# Reading a nanobody interface with FlgA, one change at a time

The target is the flagella basal body P-ring formation protein FlgA, from Ignavibacteriota.

Target sequence: MICLLSILIGFFTVQNNSLDLQLKKHLNAQFSDYAKYEYQIVQAPRSYSRIEINSEKKSRLSKNYLYVPVKIYDSKKILSLSLLTLRVKLYKKVMVATKDISRSEILNTAFFEEKLDDVSMYEGRTVSSENDLRNLRSRVLIKSGSILTVDAIEPVPVIFKGDKVTLHTGKTGVDVAVDVIARQDGCVGDVISVYSSGSKLFKGKIIDKTTIKLVE

Starting nanobody (VHH), numbered sequentially along the chain: EVQLVESGGGVVQPGGSLRLSCAASGFSFFLYNFYWYRQAAGIERELIASITNSGRTKYVDSVKGRFTISRDNSENTMYLQMNSLRAEDTGLYYCTARFWRGGRSEDDDDYDYWGQGTLVTVSS

Backbone model:
Amino acid sequence: MICLLSILIGFFTVQNNSLDLQLKKHLNAQFSDYAKYEYQIVQAPRSYSRIEINSEKKSRLSKNYLYVPVKIYDSKKILSLSLLTLRVKLYKKVMVATKDISRSEILNTAFFEEKLDDVSMYEGRTVSSENDLRNLRSRVLIKSGSILTVDAIEPVPVIFKGDKVTLHTGKTGVDVAVDVIARQDGCVGDVISVYSSGSKLFKGKIIDKTTIKLVE
Amino acid sequence: EVQLVESGGGVVQPGGSLRLSCAASGFSFFLYNFYWYRQAAGIERELIASITNSGRTKYVDSVKGRFTISRDNSENTMYLQMNSLRAEDTGLYYCTARFWRGGRSEDDDDYDYWGQGTLVTVSS
């Protein structure tokens, strides 16, 4: 009984060969950057004699749902515009944490294992083994078993809070340099607060690991 | 050490095409937004195109439809395809980079890295 029902459902799917072929062609083109994909039609027009993908309109992906514009024709060949709604799984290689990674911890590829997984909910924000993790640190706690995303990582700062750095204030030809202490971590181009031995606060733009330029 | 190196500039006739490249090294390219600026003689630099780390693009009106910014994360390179070039496109072209979350929108000159520039001359 169950096997016969499964065969009948599969046979019914085969009866729609033209739509299946059009969808495979369309999805192969749209998802060519993925290792593989799966789809399920979750909403379709109920009544038609003929259906074809409407190439004049763009399919829209919203997380794991793909909205595919279609043209449908009744038995009198009268055209109506409609949609197919597909639920999709889109597979790419991702990096999965094998341990908890603390906030600000310097990343190491050994903390991750590569996995083929559905990324449809991540909107292109996942990280793969092709991405260079050198000189990156975590922004947040990364729990064991989670997929690494660009949201969770940042460059390692070149200046750390408490570092002794040189503040330059001068203009062309004459430069005044003062030793100061950084109050914030920062990367090249960041404006951070620093203070002198006299407890005066300044703001400086980071030039390199030892040098900042006064801002006002 | 971080480097942004522009290339592909040159002399071209009006209506011609050039492709600029910005090769990046010393940082995690895939985490950065990239920008093209141009500077004509006697004029301040102007932003002409941008591409986010996720690939979204923006253009100023004067280049829209003629210029295409793109990036190749596997080659750590950003590109500017320039078609239908005009005399007013003549100038020094710079690439810049900013960490994708590092933008404070009200601070327009807060870029992390700048290239040295490549010269484009459009003349008949």

Every structure and effect described here rests on computational prediction, not measurement.

## 1. N53P

Asn53, in the binder's CDR2, only grazes target Val150. Is the N53P variant worth pursuing for binding?

Not for binding, which is predicted to stay about the same. Proline brushes target Gly124 instead. Binder Leu31, Tyr32 and Ser54 pick up contacts while binder Trp100 lets go of target Val150 and Asp151, so gains and losses may cancel. The starting design remains the current lead.

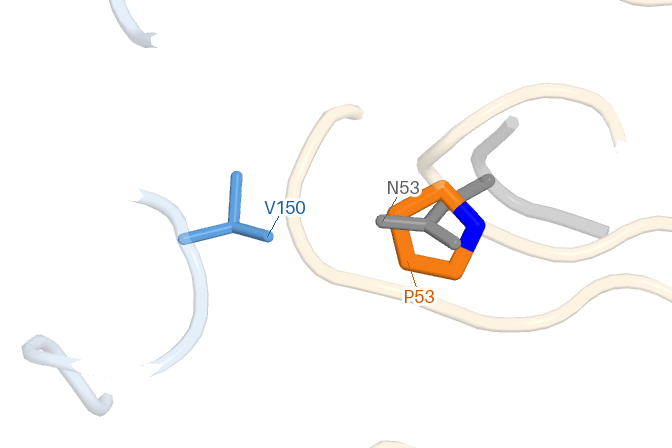
N53P beside target Val150, with the old side chain gray, the new one orange and target residues blue. Throughout, dashed lines are the polar contacts of just the one model drawn; the text counts only contacts that most of the models share.

## 2. S28R

Ser28, in CDR1, rests against target Leu136. What is the expected effect of S28R on binding?

It is expected to diminish binding, and the change is dropped. The variant cannot be placed reliably on the target, so contacts offer no explanation. A long, charged side chain may simply be a poor neighbour for leucine.

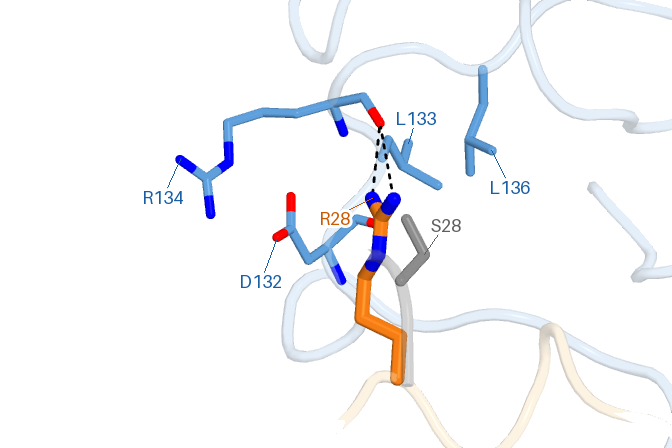
S28R with target Asp132, Leu133, Arg134 and Leu136.

## 3. F30R

Phe30, also in CDR1, nestles among target Val127, Asn131, Leu136, Val150 and Ile153. Would you expect F30R to destabilise the complex?

Yes, the complex is predicted to be greatly destabilised, so Phe30 stays. No dependable binding arrangement emerges. The patch is mostly hydrophobic, and arginine would probably sacrifice the ring's fit while bringing a charge that is costly to bury.

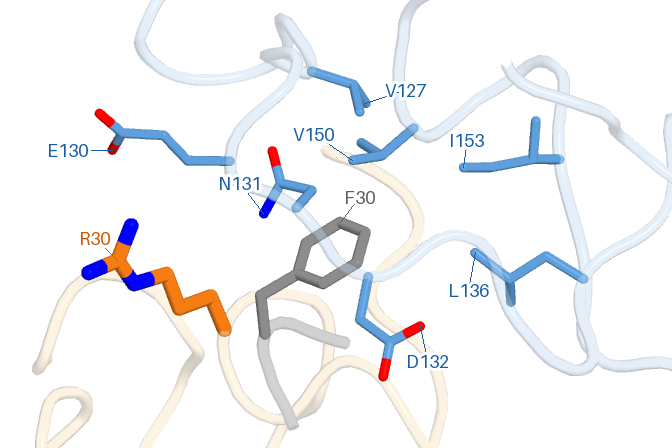
F30R with target residues including Val127, Asn131, Leu136, Val150 and Ile153.

## 4. F99L

In CDR3, Phe99 lies against target Glu154 and Pro155. What is your best estimate: does F99L strengthen, weaken or preserve binding?

It strengthens binding, by this prediction, and the variant becomes the current lead. Leu99 touches target Pro155 and Cys187. Binder Leu31 now reaches target Glu154 and Pro155, and binder Arg101 forms a salt bridge with that glutamate. The smaller side chain plausibly keeps hydrophobic contact while making room for the charge pair.

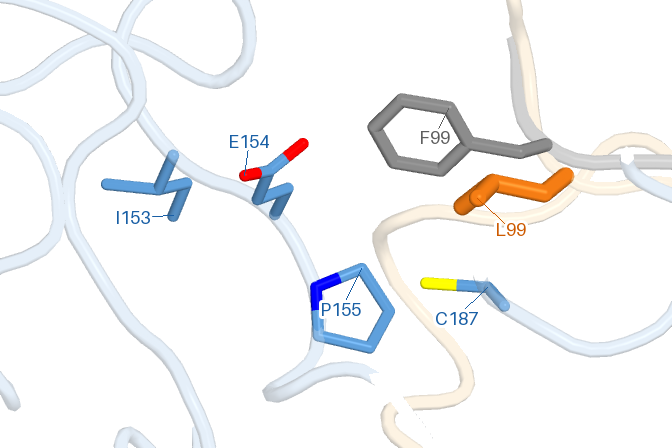
F99L with target Ile153, Glu154, Pro155 and Cys187.

## 5. Y113V

Tyr113, at the far end of CDR3, leans on target Val188. Is Y113V worth pursuing for binding?

No, it is predicted to bind worse than the current lead, which keeps its tyrosine. Val113 makes no lasting contact with the target. Although hydrophobic, valine is probably too short to span the distance that the ring covers.

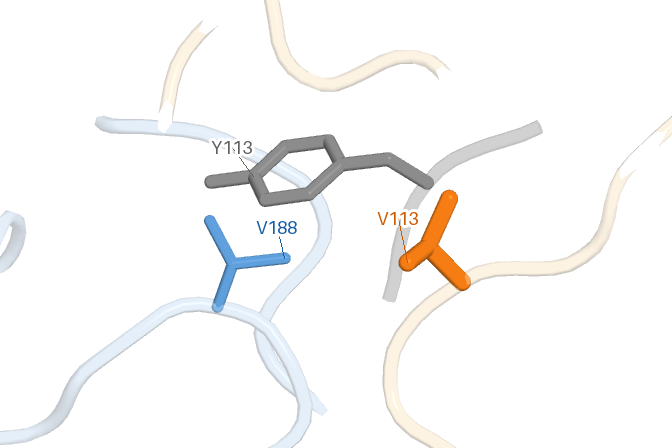
Y113V with target Val188.

## 6. G102P

Gly102, in CDR3, has no consistent contact with the target. In short, what effect should G102P have on binding?

It is expected to enhance binding, and it joins F99L in the current lead. Pro102 sits against target Arg139 and Asp151, and binder Arg101 is no longer close to the like charge of Arg139. Added packing and reduced repulsion may both help, as may proline's stiffening of the loop.

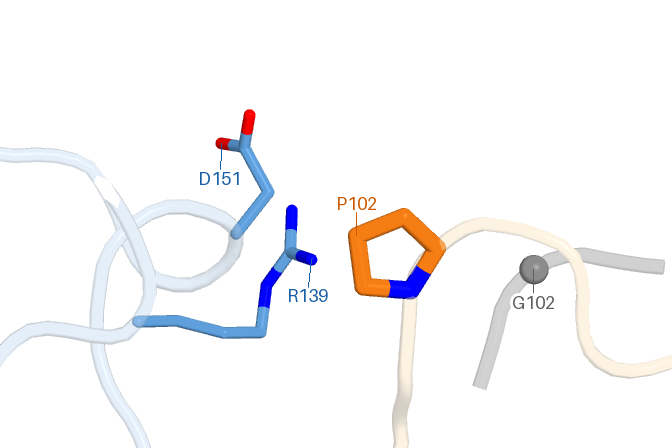
G102P with target Arg139 and Asp151.

## 7. F30R

With CDR3 altered, binder Phe30 still contacts target Val127, Asn131, Leu136, Val150 and Ile153. Would you expect F30R to destabilise the complex in this setting?

Yes, the predicted loss of stability is again large, and the change is rejected. The nanobody adopts a different pose, with Arg30 near target Arg139, another positive charge. This suggests that the original placement depends on the phenyl ring even with the improved CDR3.

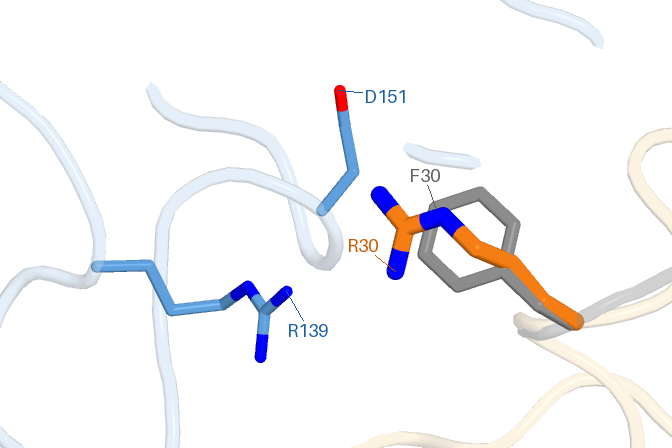
F30R with target Arg139 and Asp151, the old binder laid onto the new pose.

## 8. L99P

Binder Leu99 fits against target Pro155 and Cys187. Would you estimate that L99P strengthens, weakens or preserves binding?

It weakens binding sharply, by this computed estimate, so leucine stays. The variant has no trustworthy pose to inspect. Proline lacks leucine's reach and a backbone NH, and its restricted geometry may distort the start of CDR3, even though it suits position 102.

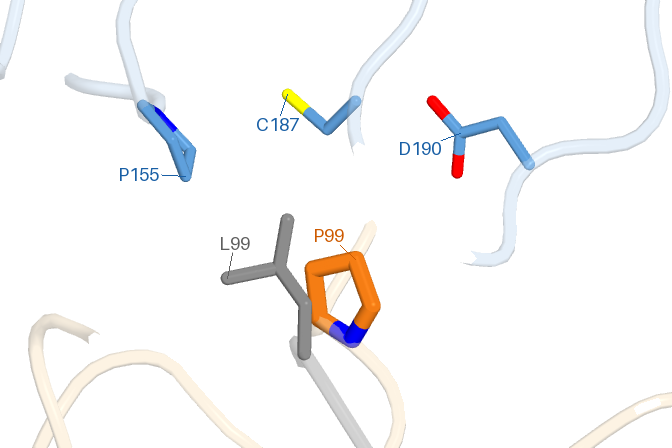
L99P with target Pro155, Cys187 and Asp190.

## 9. R101G

In the current lead, Arg101 of CDR3 forms salt bridges with target Glu154 and Asp190. Is the R101G variant one to pursue?

No, it is predicted to bind far worse and is set aside. Gly101 merely skims target Arg139, and a new contact between binder Arg104 and target Gly189 does not compensate. Losing the salt bridges is the likely cause, perhaps compounded by a floppier loop.

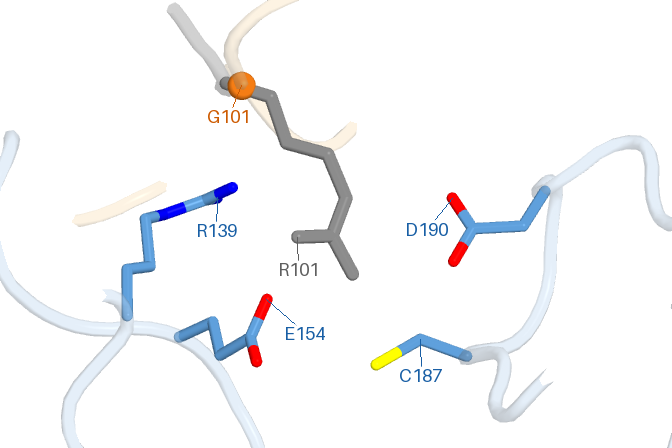
R101G with target Arg139, Glu154, Cys187 and Asp190.

## 10. Y113S

Binder Tyr113 still meets target Val188. What is the expected effect of Y113S?

It is expected to diminish binding greatly, so the current lead stands. Ser113 has no stable hold on the target, and other contacts vanish too: binder Ser54, Leu99 and Trp100 part from target Gly124, Cys187 and Val150, respectively. The ring may therefore help seat the nanobody well beyond its own contact.

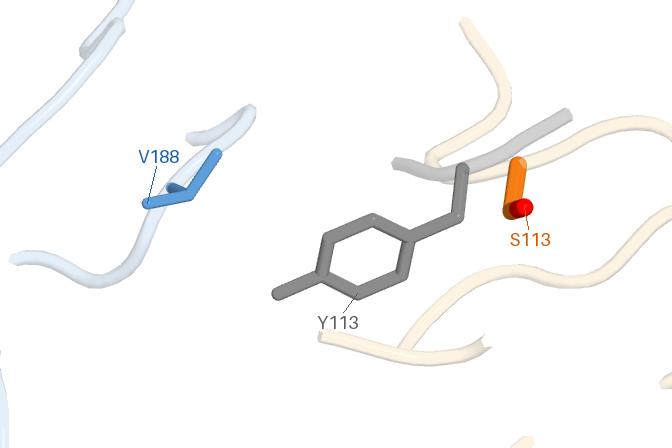
Y113S with target Val188.

## 11. S54T

Ser54, in CDR2, touches target Gly124. Would you expect S54T to destabilise the complex?

No, its predicted stability stays about the same, and the change is not carried forward. Thr54 keeps the contact with target Gly124 and extends to Arg125. Threonine offers the same short-reaching hydroxyl as serine, and its extra methyl group apparently adds little.

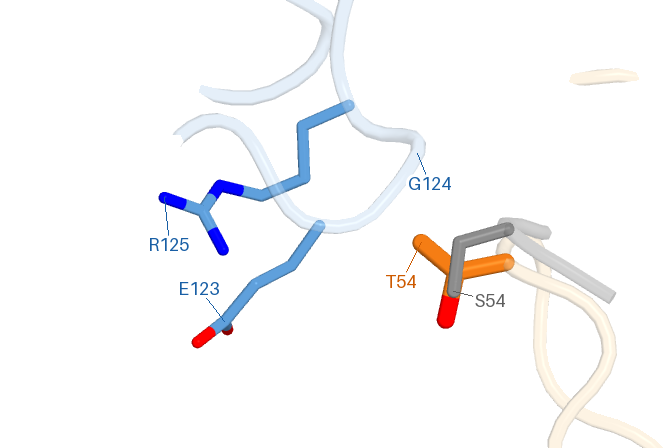
S54T with target Glu123, Gly124 and Arg125.

## 12. F30N

Binder Phe30 occupies the patch formed by target Val127, Asn131, Leu136, Val150 and Ile153. What is your best estimate for F30N: stronger, weaker or preserved binding?

Much weaker, by this prediction, and phenylalanine is retained. The variant's placement is too uncertain to read contacts from. Asparagine is neutral but small and polar, so the trouble with arginine was probably more than charge: both changes remove a large hydrophobic ring.

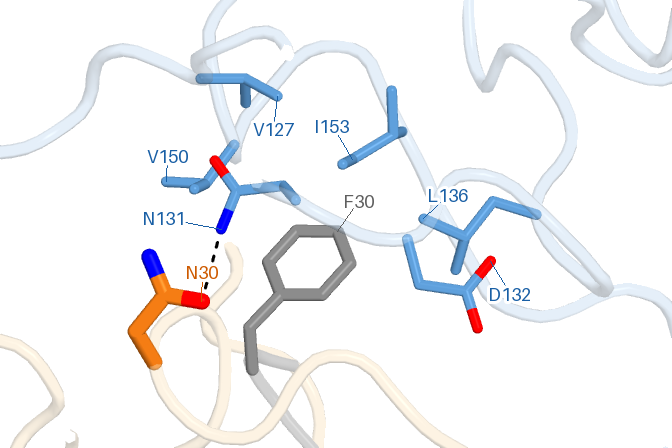
F30N with target Val127, Asn131, Asp132, Leu136, Val150 and Ile153.

## 13. D112S

Asp112, in CDR3, lies along target Val188 and Gly189. Is D112S worth taking further?

Not for binding, which is predicted to be essentially unchanged, so aspartate stays. Ser112 makes no persistent target contact, binder Ser54 leaves target Gly124, and binder Arg101 comes near target Arg139 again. These shifts look unfavourable and do not explain the neutral result, although it suggests that the aspartate's packing matters little.

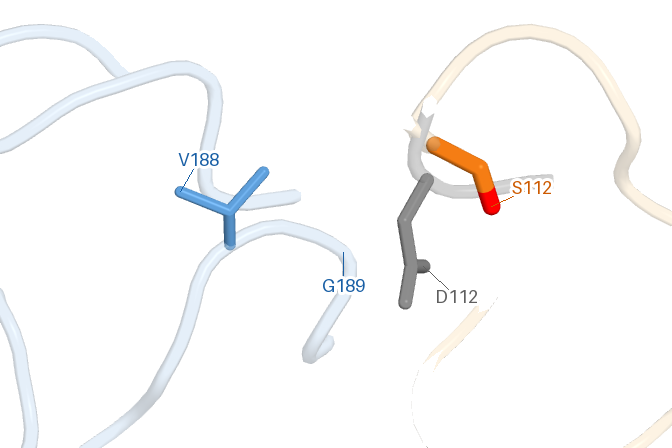
D112S with target Val188 and Gly189.

## 14. S54N

Back in CDR2, Ser54 of the current lead rests on target Gly124. What effect on binding do you expect from S54N?

It is expected to enhance binding, and the current lead takes it on alongside F99L and G102P. Asn54 packs against target Gly124 and Arg125, and hydrogen bonds to Arg125 and the backbone of Glu123. Binder Asn53 also gains a hydrogen bond to target Arg125. The amide, both donor and acceptor, seems to reach partners that the hydroxyls of serine and threonine miss.

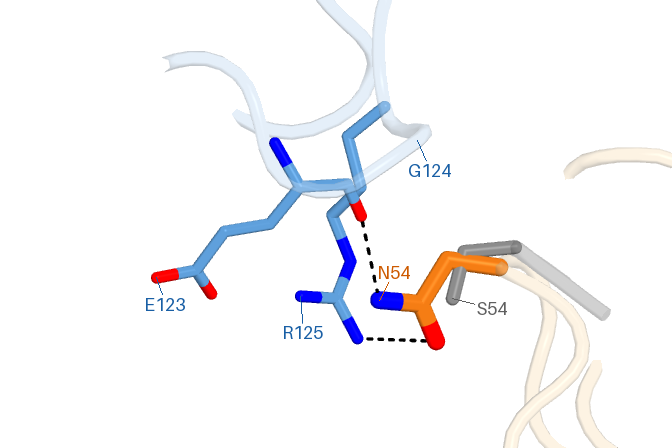
S54N with target Glu123, Gly124 and Arg125.

## 15. F30L

In this lead too, binder Phe30 touches target Val127, Asn131, Leu136, Val150 and Ile153. Would you expect F30L to destabilise the complex?

Yes, it is predicted to do so severely, and the change is discarded. Leu30 keeps target Val127, Asn131 and Val150 but misses Leu136 and Ile153. Binder Asn54 loses its hydrogen bond to target Arg125, and binder Pro102 separates from target Asp151, though binder Leu31 gains contact with target Glu154. Hydrophobicity alone appears insufficient, and the patch probably needs the ring's size and shape.

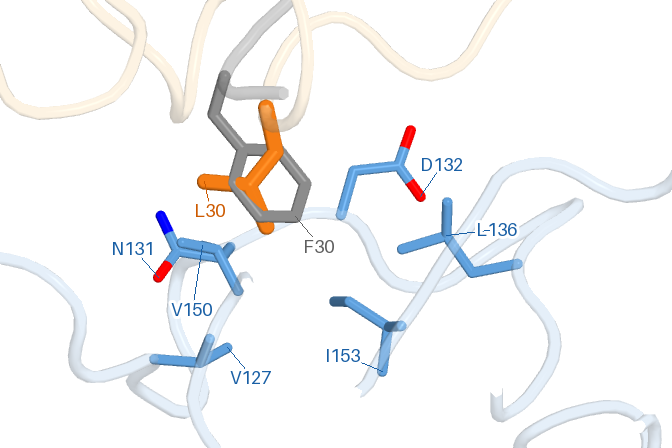
F30L with target Val127, Asn131, Asp132, Leu136, Val150 and Ile153.

## 16. Y113F

Binder Tyr113 sits against target Val188. By your estimate, does Y113F strengthen, weaken or preserve binding?

It preserves binding, according to the prediction, and the current lead is kept. Phe113 maintains the contact with target Val188, although binder Leu99 slips off target Cys187. Taken with the valine and serine variants, this suggests that the ring matters and the hydroxyl is dispensable.

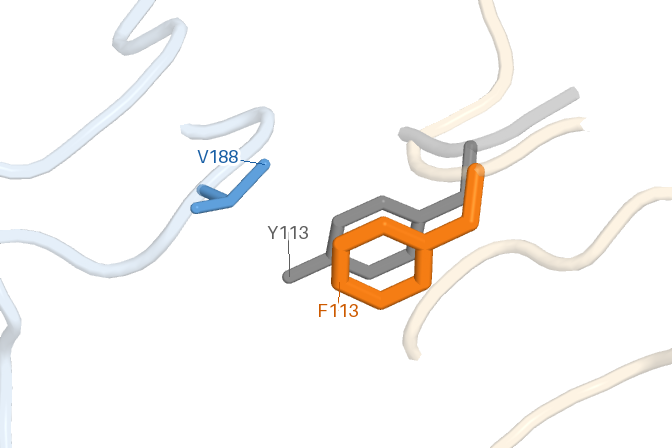
Y113F with target Val188.

## The best design and what FlgA asks of a binder

The best design carries S54N, F99L and G102P. It is predicted to bind far better than the start, and its interface is modelled with confidence.

Final sequence: EVQLVESGGGVVQPGGSLRLSCAASGFSFFLYNFYWYRQAAGIERELIASITNNGRTKYVDSVKGRFTISRDNSENTMYLQMNSLRAEDTGLYYCTARLWRPGRSEDDDDYDYWGQGTLVTVSS

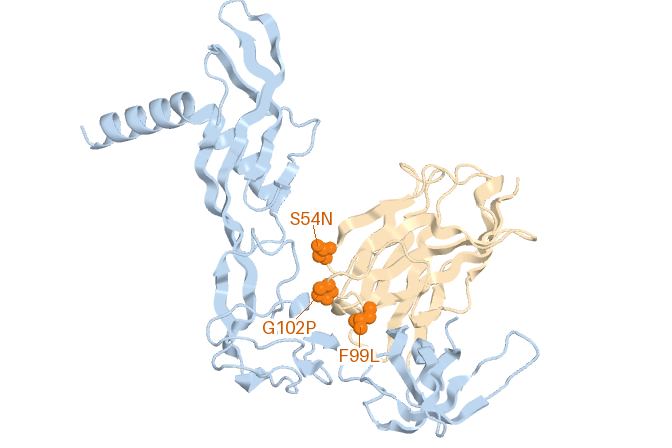
The whole final complex, with the target pale blue, the binder pale orange and side chains that differ from the start as orange spheres.

In CDR1, the predictions favour phenylalanine at position 30, covering the hydrophobic patch around target Val127, Leu136, Val150 and Ile153, with binder Leu31 packed alongside. Arginine, asparagine and even leucine at 30 all carry a large predicted cost, and arginine is also disfavoured at 28. In CDR2, they favour asparagine at 54, whose amide can hydrogen bond with target Glu123 and Arg125.

In CDR3, the predictions favour leucine at 99 against target Pro155 and Cys187, arginine at 101 to pair with target Glu154 and Asp190, proline at 102 against target Arg139 and Asp151, and an aromatic ring at 113 on target Val188. They argue against proline at 99, glycine at 101 and small side chains at 113. The final model also places binder Trp100 on target Arg125, Val150 and Asp151, binder Arg104 in a salt bridge with target Asp190, and binder Asp110 and Tyr111 at target Lys205, but no variant tests those binder positions.

Overall, the predictions favour a binder that fills FlgA's hydrophobic patch with a full-sized ring, offers an amide to the nearby polar loop, and meets the acidic residues with positive charge.